# Designing an antibody Fv against ribosomal protein eL30

The target is eukaryotic large ribosomal subunit protein eL30: MVAQKKTKKALENINSRLALVMKSGKYVLGYKQTLKTLRQGKAKLIIIANNTPALRKSEIEYYAMLAKTGVHHYNGNNIELGTACGKYFRVCTLSITDPGDSDIIRSMPSGDATEK

The starting Fv, numbered sequentially along each chain, is: VH: DVQLQESGPSLVKPSQTLSLTCSVTGDSMSDYFWSWIRKFPGNRLEYMGYVSGNGETDYNPSLKSRISITRDTSKNQYYLDLNSVTTEDTATYYCANIFKEYWGQGTLVTVSA VL: DIVLTQSPATLSVTPGNSVSLSCRASQSRSGFLHWYQQKSHESPRLLIKYASTRQSGIPSRFRGRGRGTRFRLSINSVETEDFGMYFCQQLYKTMITFGGGTKLEIK

Computed backbone of the complex, before any changes:
Amino acid sequence: MVAQKKTKKALENINSRLALVMKSGKYVLGYKQTLKTLRQGKAKLIIIANNTPALRKSEIEYYAMLAKTGVHHYNGNNIELGTACGKYFRVCTLSITDPGDSDIIRSMPSGDATEK
Amino acid sequence: DVQLQESGPSLVKPSQTLSLTCSVTGDSMSDYFWSWIRKFPGNRLEYMGYVSGNGETDYNPSLKSRISITRDTSKNQYYLDLNSVTTEDTATYYCANIFKEYWGQGTLVTVSA
Amino acid sequence: DIVLTQSPATLSVTPGNSVSLSCRASQSRSGFLHWYQQKSHESPRLLIKYASTRQSGIPSRFRGRGRGTRFRLSINSVETEDFGMYFCQQLYKTMITFGGGTKLEIK
Repeated sequence: MVAQKKTKKALENINSRLALVMKSGKYVLGYKQTLKTLRQGKAKLIIIANNTPALRKSEIEYYAMLAKTGVHHYNGNNIELGTACGKYFRVCTLSITDPGDSDIIRSMPSGDATEK
Repeated sequence: DVQLQESGPSLVKPSQTLSLTCSVTGDSMSDYFWSWIRKFPGNRLEYMGYVSGNGETDYNPSLKSRISITRDTSKNQYYLDLNSVTTEDTATYYCANIFKEYWGQGTLVTVSA
Repeated sequence: DIVLTQSPATLSVTPGNSVSLSCRASQSRSGFLHWYQQKSHESPRLLIKYASTRQSGIPSRFRGRGRGTRFRLSINSVETEDFGMYFCQQLYKTMITFGGGTKLEIK
């Protein structure tokens, strides 16, 4: 019960941070544009919907690892991620290039709890 | 299509700096993670490092004290400088994108007295 | 550090026969293993990404498989244009590493 409440609260928190990026920051949506920002070193954070095709997911993860850019695996499908971005279409991947007023990048865990 | 061409001297003396240029032509330098890879006479390949579109670099730790990779976006070129070379640096040097989908023809550089 | 060990170092084959090339990683990071071909006087050419994904224009006789630390490249019915060097390549953290290569040559 507590774990489910924390997960739901965490998802709500990232959605509000995303909404602020959409309002005050810079970003691109979609696979091709996301890869372009990684190639150019402009990407600050990548968000991938949980139903992104495996080959596209692997390629984005590979580019992101080389570019030293964080990847967040969103706990929702491309419909839910699109809605979180305030869009009327599905979003399977997106790249945040400037978080604007959002603390979304600062709020991301750095992996497991290795940072102490 | 993106094309890469290496240029520079084919002979370098030991202790000198090996300097190569990669000229990039085609649609765009928007693929800014540009790398150098070398192939030794025994057919072993070694990844040397890259320079990104914003000038960030990442180098193979075995070379990091001797290597510099830079770029000039106005000329659509990027460069390799390898300091203090020895005969063991004799190799064919390739420029390539970091995903190894585009490669130059390669240029043989011999290090000998 | 990742070490990629390719075996055999040289493989002699008669055209028409099938072969299998081995690549073993010293640590498990199997999702980012790629295979390259380099023919004489040519630049390396990407054949297979992510252990098993054949790239556009690569004949179906080339097939990659494997996971963990053990990977194989199979070539069914080797053709004369297939002779040359084959390299596996892996990304671990931010380090790109190549295997020592397998030379495929005519018997």

All structures and binding outcomes here are computed predictions, not laboratory measurements.

## Aromatic contacts along the target's helices

Is the binder worse after heavy F33V + light Y50L than the starting design?

Prediction: Yes, it binds far worse, and the start remains the running best. Heavy F33 originally rests against target R39, G41 and A67, while light Y50 covers target L55, S58, E59 and Y62. The variant has no reliable placement. Smaller aliphatic side chains may fail to cover these surfaces, although either mutation could be responsible.

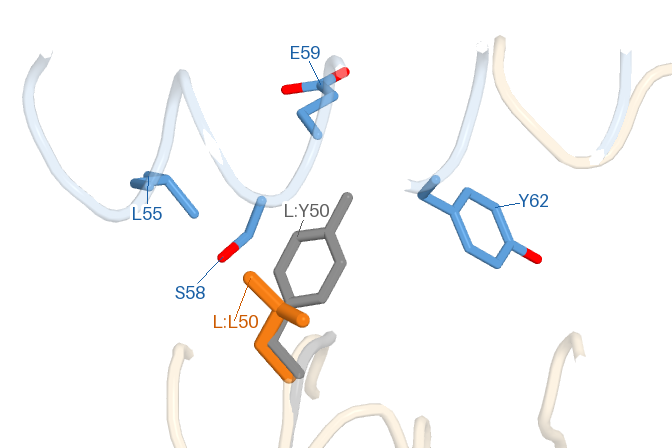
Light Y50L, overlaid on the earlier pose, with the old side chain gray, the new one orange and target L55, S58, E59 and Y62 blue. These views use one predicted model apiece and draw its polar contacts as dashes; the discussion ignores those that don't recur across predictions.

Is the heavy I98Y + heavy F99L + light Q89R variant predicted to bind more strongly?

Prediction: No, it appears to bind much more weakly. In the running best, heavy I98 meets target L66, heavy F99 meets target Y63 and L66, and light Q89 grazes target Y62. Added bulk and charge may suit this hydrophobic patch poorly, but the variant's pose is too uncertain to tell.

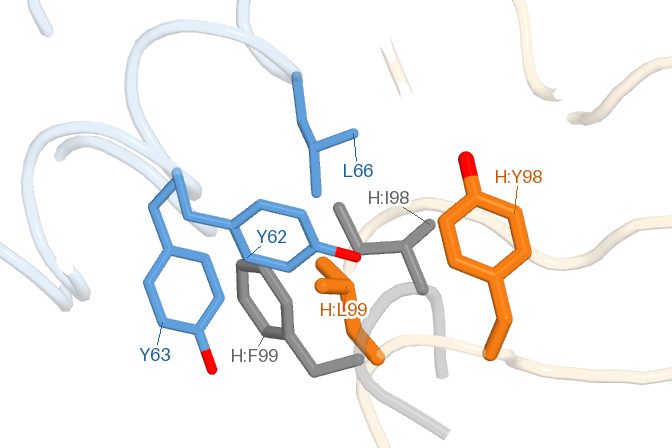
Heavy I98Y and F99L beside target Y62, Y63 and L66.

What does heavy F99P + light F32Y do to the strength of the complex?

Prediction: It strengthens it, and this variant becomes the running best. Light Y32 keeps the ring's contacts with target E61, Y62 and M65 and adds a hydrogen bond to E61, a natural partner for a hydroxyl. Heavy P99 retains target Y63 but gives up L66, while heavy F33 now also reaches target Y63. Either the new bond or the repacking could explain the gain.

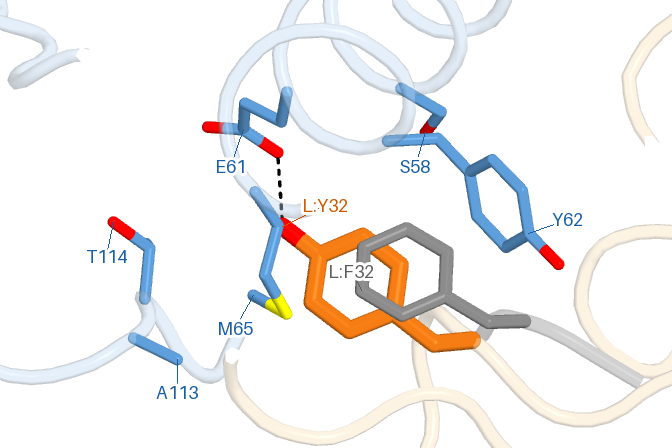
Light F32Y with target S58, E61, Y62 and M65.

## The CDR2 loops and their surroundings

In terms of binding, is light S28P + light Y50S an improvement or a regression over the running best?

Prediction: A large regression. Light S28 has no lasting target contact, whereas light Y50 lies across target L55, S58, E59 and Y62 and hydrogen-bonds to E59. No dependable pose emerges afterward. Losing the ring is the likelier cause, though proline could also distort its own loop.

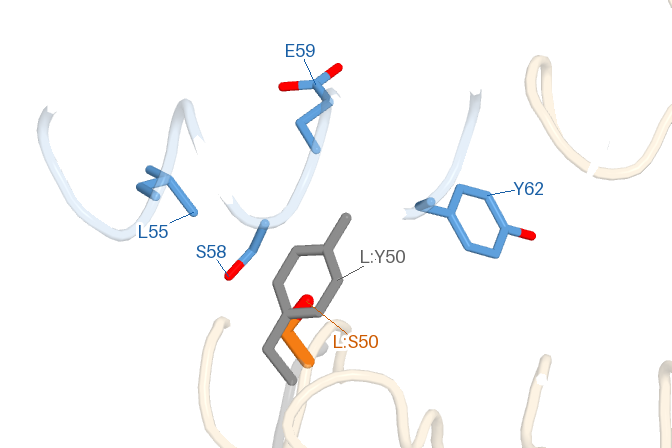
Light Y50S with target L55, S58, E59 and Y62.

What would you expect if heavy G53N + light S28N were applied to the binder?

Prediction: Expect much weaker binding. Heavy G53 only brushes target R39, and light S28 makes no consistent contact. The variant cannot be placed confidently, and those sparse contacts do not explain why. Glycine may allow a close approach or backbone shape that asparagine disfavors.

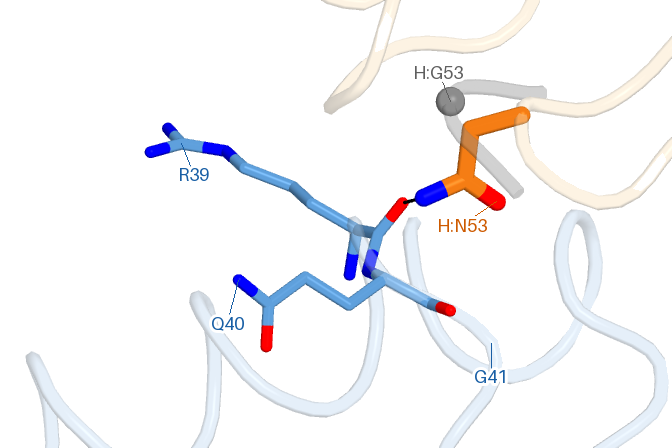
Heavy G53N near target R39, Q40 and G41.

Is the binder worse after heavy Y50T + light Y50S than the running best?

Prediction: Yes, it binds far worse. Heavy Y50 leans on target L66 and hydrogen-bonds to its backbone, while light Y50 spans the target helix from L55 to Y62. The variant's pose is unresolved. Threonine and serine keep a hydroxyl but probably lack the reach and broad face of tyrosine.

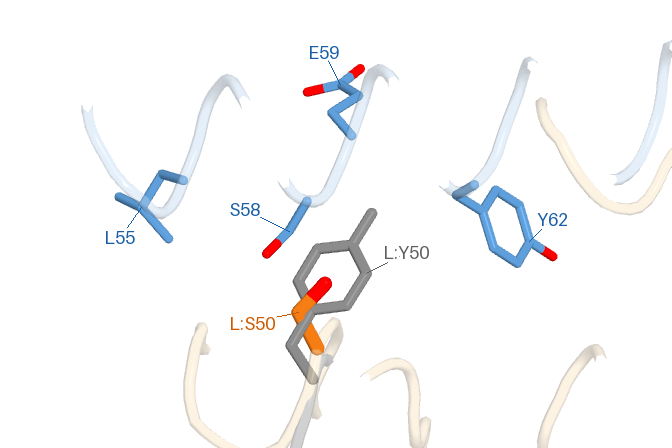
Light Y50S beside target L55, S58, E59 and Y62.

Is the light K49H + light L91F variant predicted to bind more strongly?

Prediction: No, it appears far weaker. Light K49, a framework residue, forms a salt bridge with target E59, and light L91 nestles against target Y62, M65 and L66. No trustworthy contacts are available for the variant. Mostly neutral histidine may forfeit the bridge, and phenylalanine may crowd the patch.

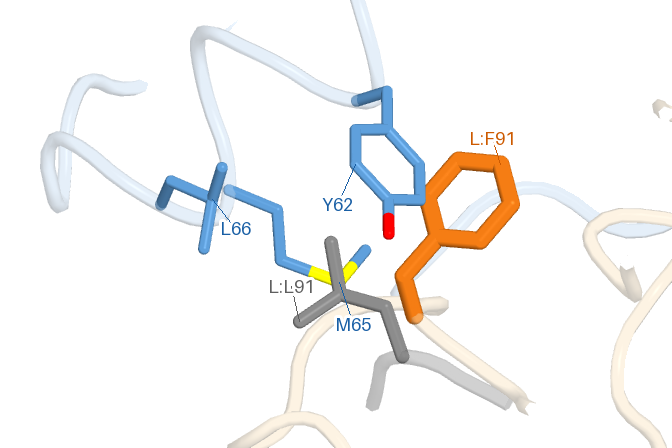
Light L91F, overlaid on the earlier pose, with target Y62, M65 and L66.

What does heavy Y50V + heavy T57D do to the strength of the complex?

Prediction: It weakens it. Heavy V50 loses both the packing and the backbone hydrogen bond that tyrosine makes with target L66, and heavy F33 loses target Y63. Heavy position 57 only skims target K68 before and after, so aspartate gains no salt bridge. The missing tyrosine seems the likelier cause.

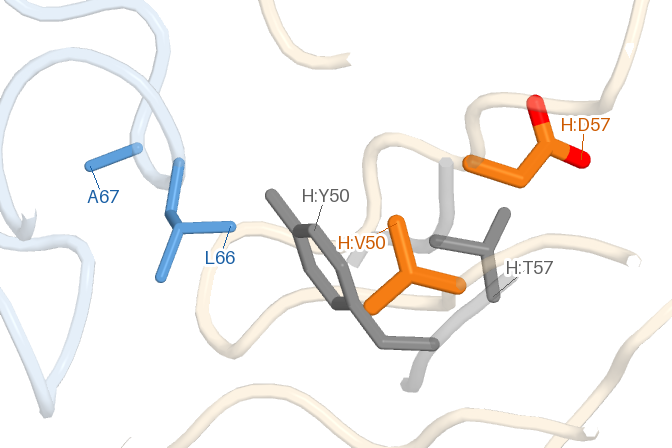
Heavy Y50V and T57D with target L66 and A67.

## CDR-H3 and nearby loops

For binding, is heavy I98R + light R29Y an improvement or a regression?

Prediction: A regression. Heavy R98 hydrogen-bonds to target Y62, which isoleucine only grazes, and light position 29 has no steady contact either way. Heavy D31 trades its hydrogen bond to target Q40 for packing and a salt bridge with target R39, and heavy Y32 gains a backbone hydrogen bond to that arginine. These contacts do not explain the decline; partly burying the new charge might.

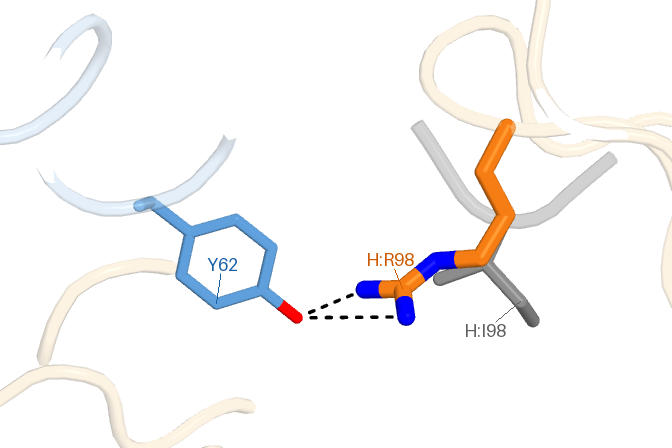
Heavy I98R beside target Y62, with the old binder overlaid on the new pose.

What would you expect from heavy P99L + light S30T?

Prediction: Expect weaker binding, likely. Heavy L99 touches target Y62, Y63 and L66, where proline meets only Y63, but heavy F33 loses its own contact with target Y63. Light position 30 stays disengaged. Proline may shape the loop in a way that matters more than leucine's extra reach.

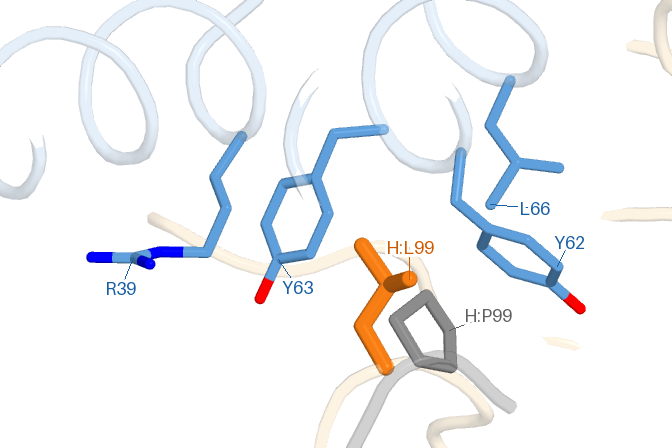
Heavy P99L with target R39, Y62, Y63 and L66.

Is the binder worse after heavy G53F + heavy I98L + light G31N?

Prediction: Yes, it binds far worse. Beforehand, heavy G53 and I98 lightly touch target R39 and Y62 respectively, and light G31 has no stable contact. Afterward, no convincing pose is found. As with heavy G53N, replacing a glycine may cost space or backbone freedom, though no mutation is isolated here.

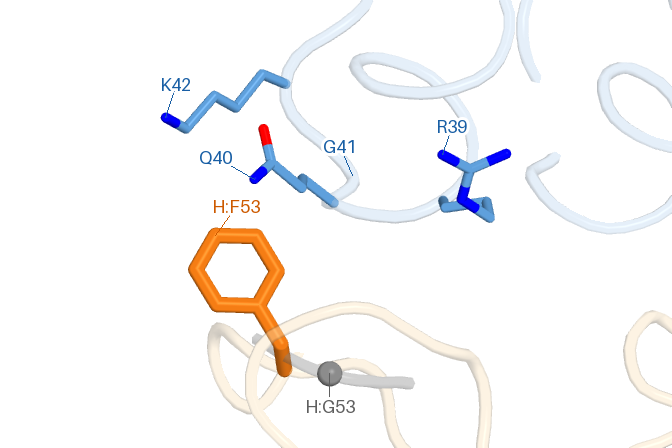
Heavy G53F near target R39, Q40, G41 and K42.

## The CDR1 loops and CDR-L3

Is the heavy D31H + heavy Y50V + light Y32L variant predicted to bind more strongly?

Prediction: No, it appears much weaker. Each original residue makes a hydrogen bond: heavy D31 to target Q40, heavy Y50 to the target L66 backbone, and light Y32 to target E61. The variant's placement is uncertain. Valine and leucine have neither hydroxyl nor ring, so polar anchoring and packing probably suffer together.

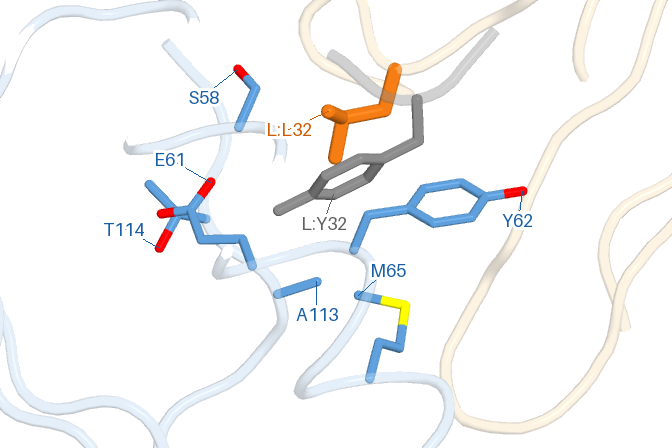
Light Y32L, overlaid on the earlier pose, with target S58, E61, Y62 and M65.

What does light K49N + light Q89M + light L91Y do to the strength of the complex?

Prediction: It weakens it greatly. Light K49 pairs with target E59, light Q89 brushes target Y62, and light L91 fits against target Y62, M65 and L66. Without a reliable new pose, the lost charge and the bulky ring are both plausible causes.

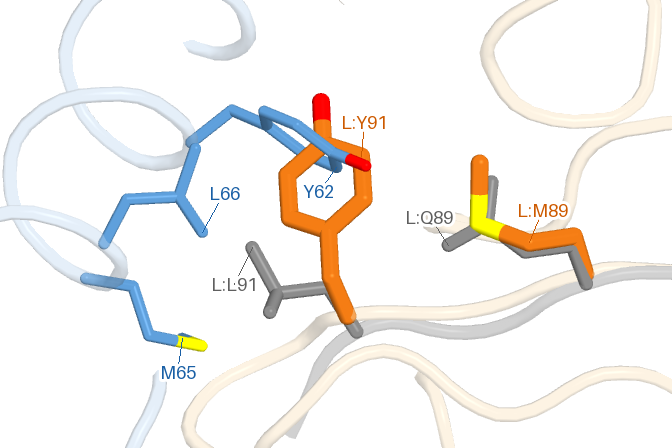
Light L91Y and Q89M, overlaid on the earlier pose, with target Y62, M65 and L66.

Is heavy F33M + light L91W + light K93F an improvement or a regression in binding?

Prediction: A large regression. Heavy F33 sits against target Y63 and A67. Light L91 contacts target Y62, M65 and L66, and light K93 skims the latter two. The variant has no clear pose. Tryptophan may overfill leucine's space, while methionine may substitute poorly for a flat ring.

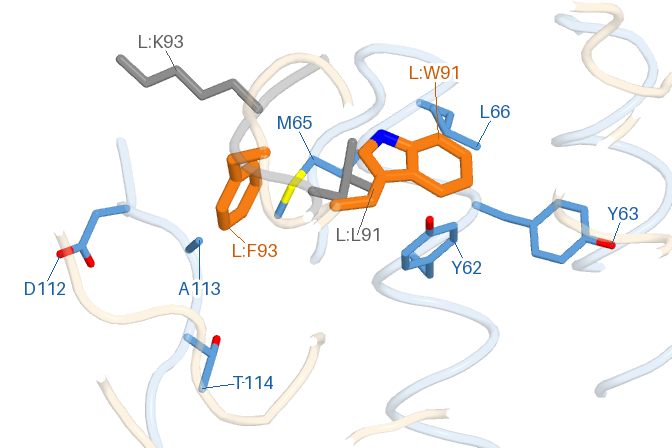
Light L91W and K93F, overlaid on the earlier pose, with target Y62, Y63, M65 and L66.

What would you expect if light S30N + light I96S were applied?

Prediction: Expect far weaker binding. Light S30 has no persistent contact, and light I96 only grazes target Y62 and L66, yet the variant cannot be positioned reliably. The contacts offer little explanation. Isoleucine may support the surrounding hydrophobic surface in a way that small, polar serine cannot.

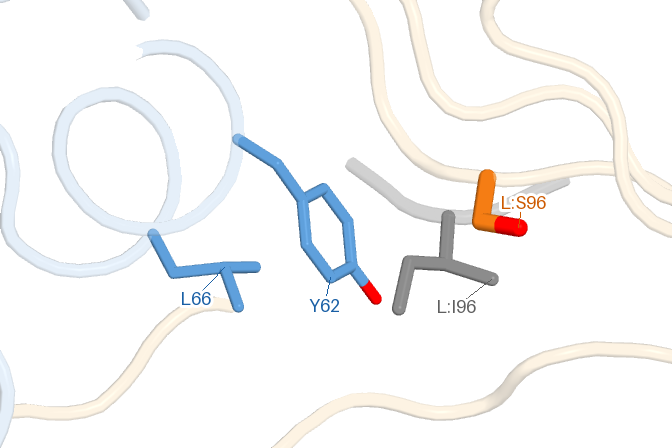
Light I96S near target Y62 and L66.

Is the binder worse after light R29Y + light Y50W + light L91N?

Prediction: Yes, it binds far worse. Light R29 has no regular partner, but light Y50 and L91 both press against the helix carrying target Y62. The new pose is uncertain. Tryptophan may fail to reproduce tyrosine's fit and hydrogen bond to target E59, while asparagine brings polarity to a hydrophobic patch.

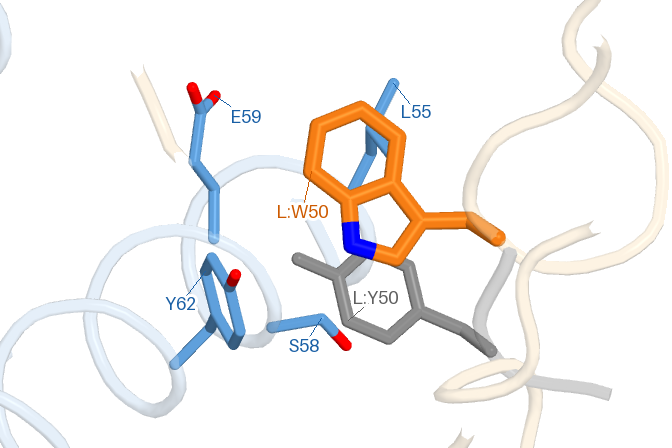
Light Y50W with target L55, S58, E59 and Y62.

## Around the target's loops

Is the heavy Y32G + heavy E56R + light T94E variant predicted to bind more strongly?

Prediction: Yes, it appears stronger and becomes the running best. Heavy G32 replaces tyrosine's packing on target R39 with a hydrogen bond between backbones. Heavy R56 hydrogen-bonds to the target A67 backbone, where glutamate has no steady contact. Light E94 keeps target K68 and adds M65. Heavy D31 also exchanges its hydrogen bond to target Q40 for packing on target R39 and Q40 and a salt bridge with R39. Longer side chains plausibly help at this edge, but no single mutation can take the credit.

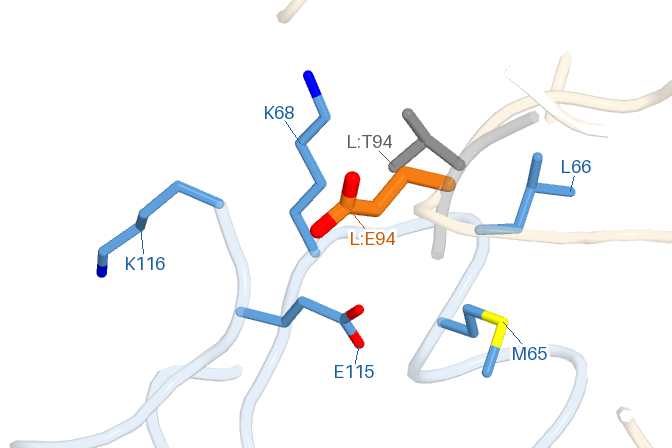
Light T94E with target M65, L66 and K68.

What does heavy S52N + heavy I98L do to the strength of the complex?

Prediction: It strengthens it, and both mutations are kept. Heavy N52 brushes target R39 and G41, as serine does, but no longer Q40. The faint contact at heavy position 98 shifts from target Y62 to L66. Heavy P99 gains target Y62, while heavy D31 loses target Q40 and heavy G32 loses its backbone bond. These mixed changes do not clearly explain the gain; subtle repacking is one possibility.

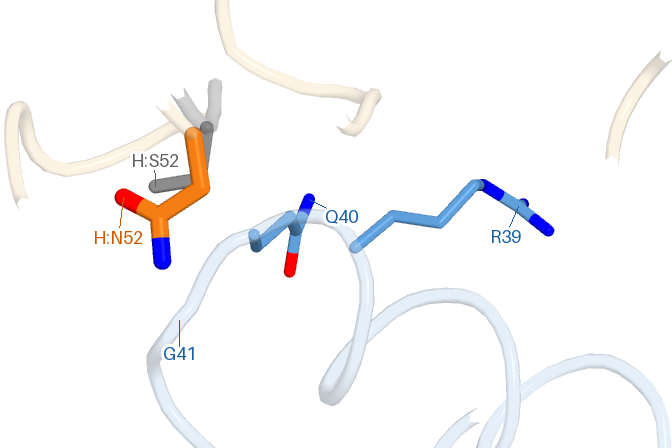
Heavy S52N near target R39, Q40 and G41.

## The whole interface

The overall best design carries heavy Y32G + S52N + E56R + I98L + F99P and light F32Y + T94E. It is predicted to bind far better than the start, with a confidently modelled interface.

Its sequence is: VH: DVQLQESGPSLVKPSQTLSLTCSVTGDSMSDGFWSWIRKFPGNRLEYMGYVNGNGRTDYNPSLKSRISITRDTSKNQYYLDLNSVTTEDTATYYCANLPKEYWGQGTLVTVSA VL: DIVLTQSPATLSVTPGNSVSLSCRASQSRSGYLHWYQQKSHESPRLLIKYASTRQSGIPSRFRGRGRGTRFRLSINSVETEDFGMYFCQQLYKEMITFGGGTKLEIK

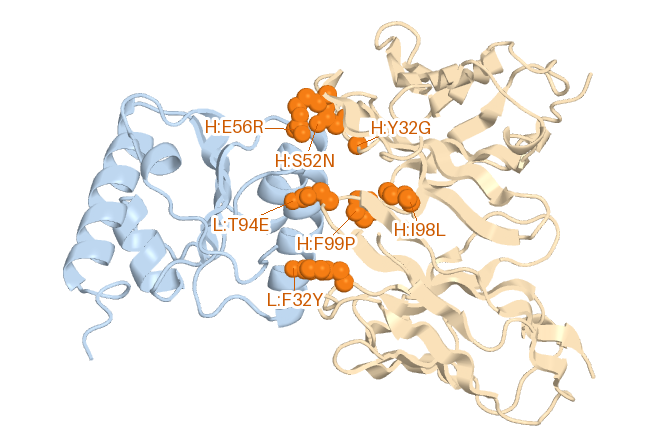
The whole final complex, with the target pale blue, the binder pale orange and side chains that differ from the start as orange spheres.

The predictions favor close hydrophobic packing around target Y62, Y63, M65 and L66. Aromatic heavy F33, compact heavy P99 and aliphatic light L91 and I96 supply it, with light H34 and Q89 also engaging target Y62. Tyrosines suit the positions that combine packing with a hydrogen bond: light Y32 to target E61, light Y50 to target E59, and heavy Y50 to the target L66 backbone.

Around this core, they favor complementary charges: light K49 for target E59, heavy D31 for target R39, and heavy D58 for target K68. The match is imperfect, since heavy K100 lies near the like-charged target R39. Heavy G53, N54 and R56 hydrogen-bond to the target backbone, and light E94 reaches target M65 and K68.

Because every variant combines mutations, advice on single positions is an inference. With that caution, the predictions argue against replacing either chain's Y50, putting an aromatic or polar residue at light 91, removing the charge of light K49, or adding a side chain at heavy G53. They also discourage pursuing extra contacts for their own sake, as the heavy I98R and P99L variants gain contacts yet are predicted to bind more weakly.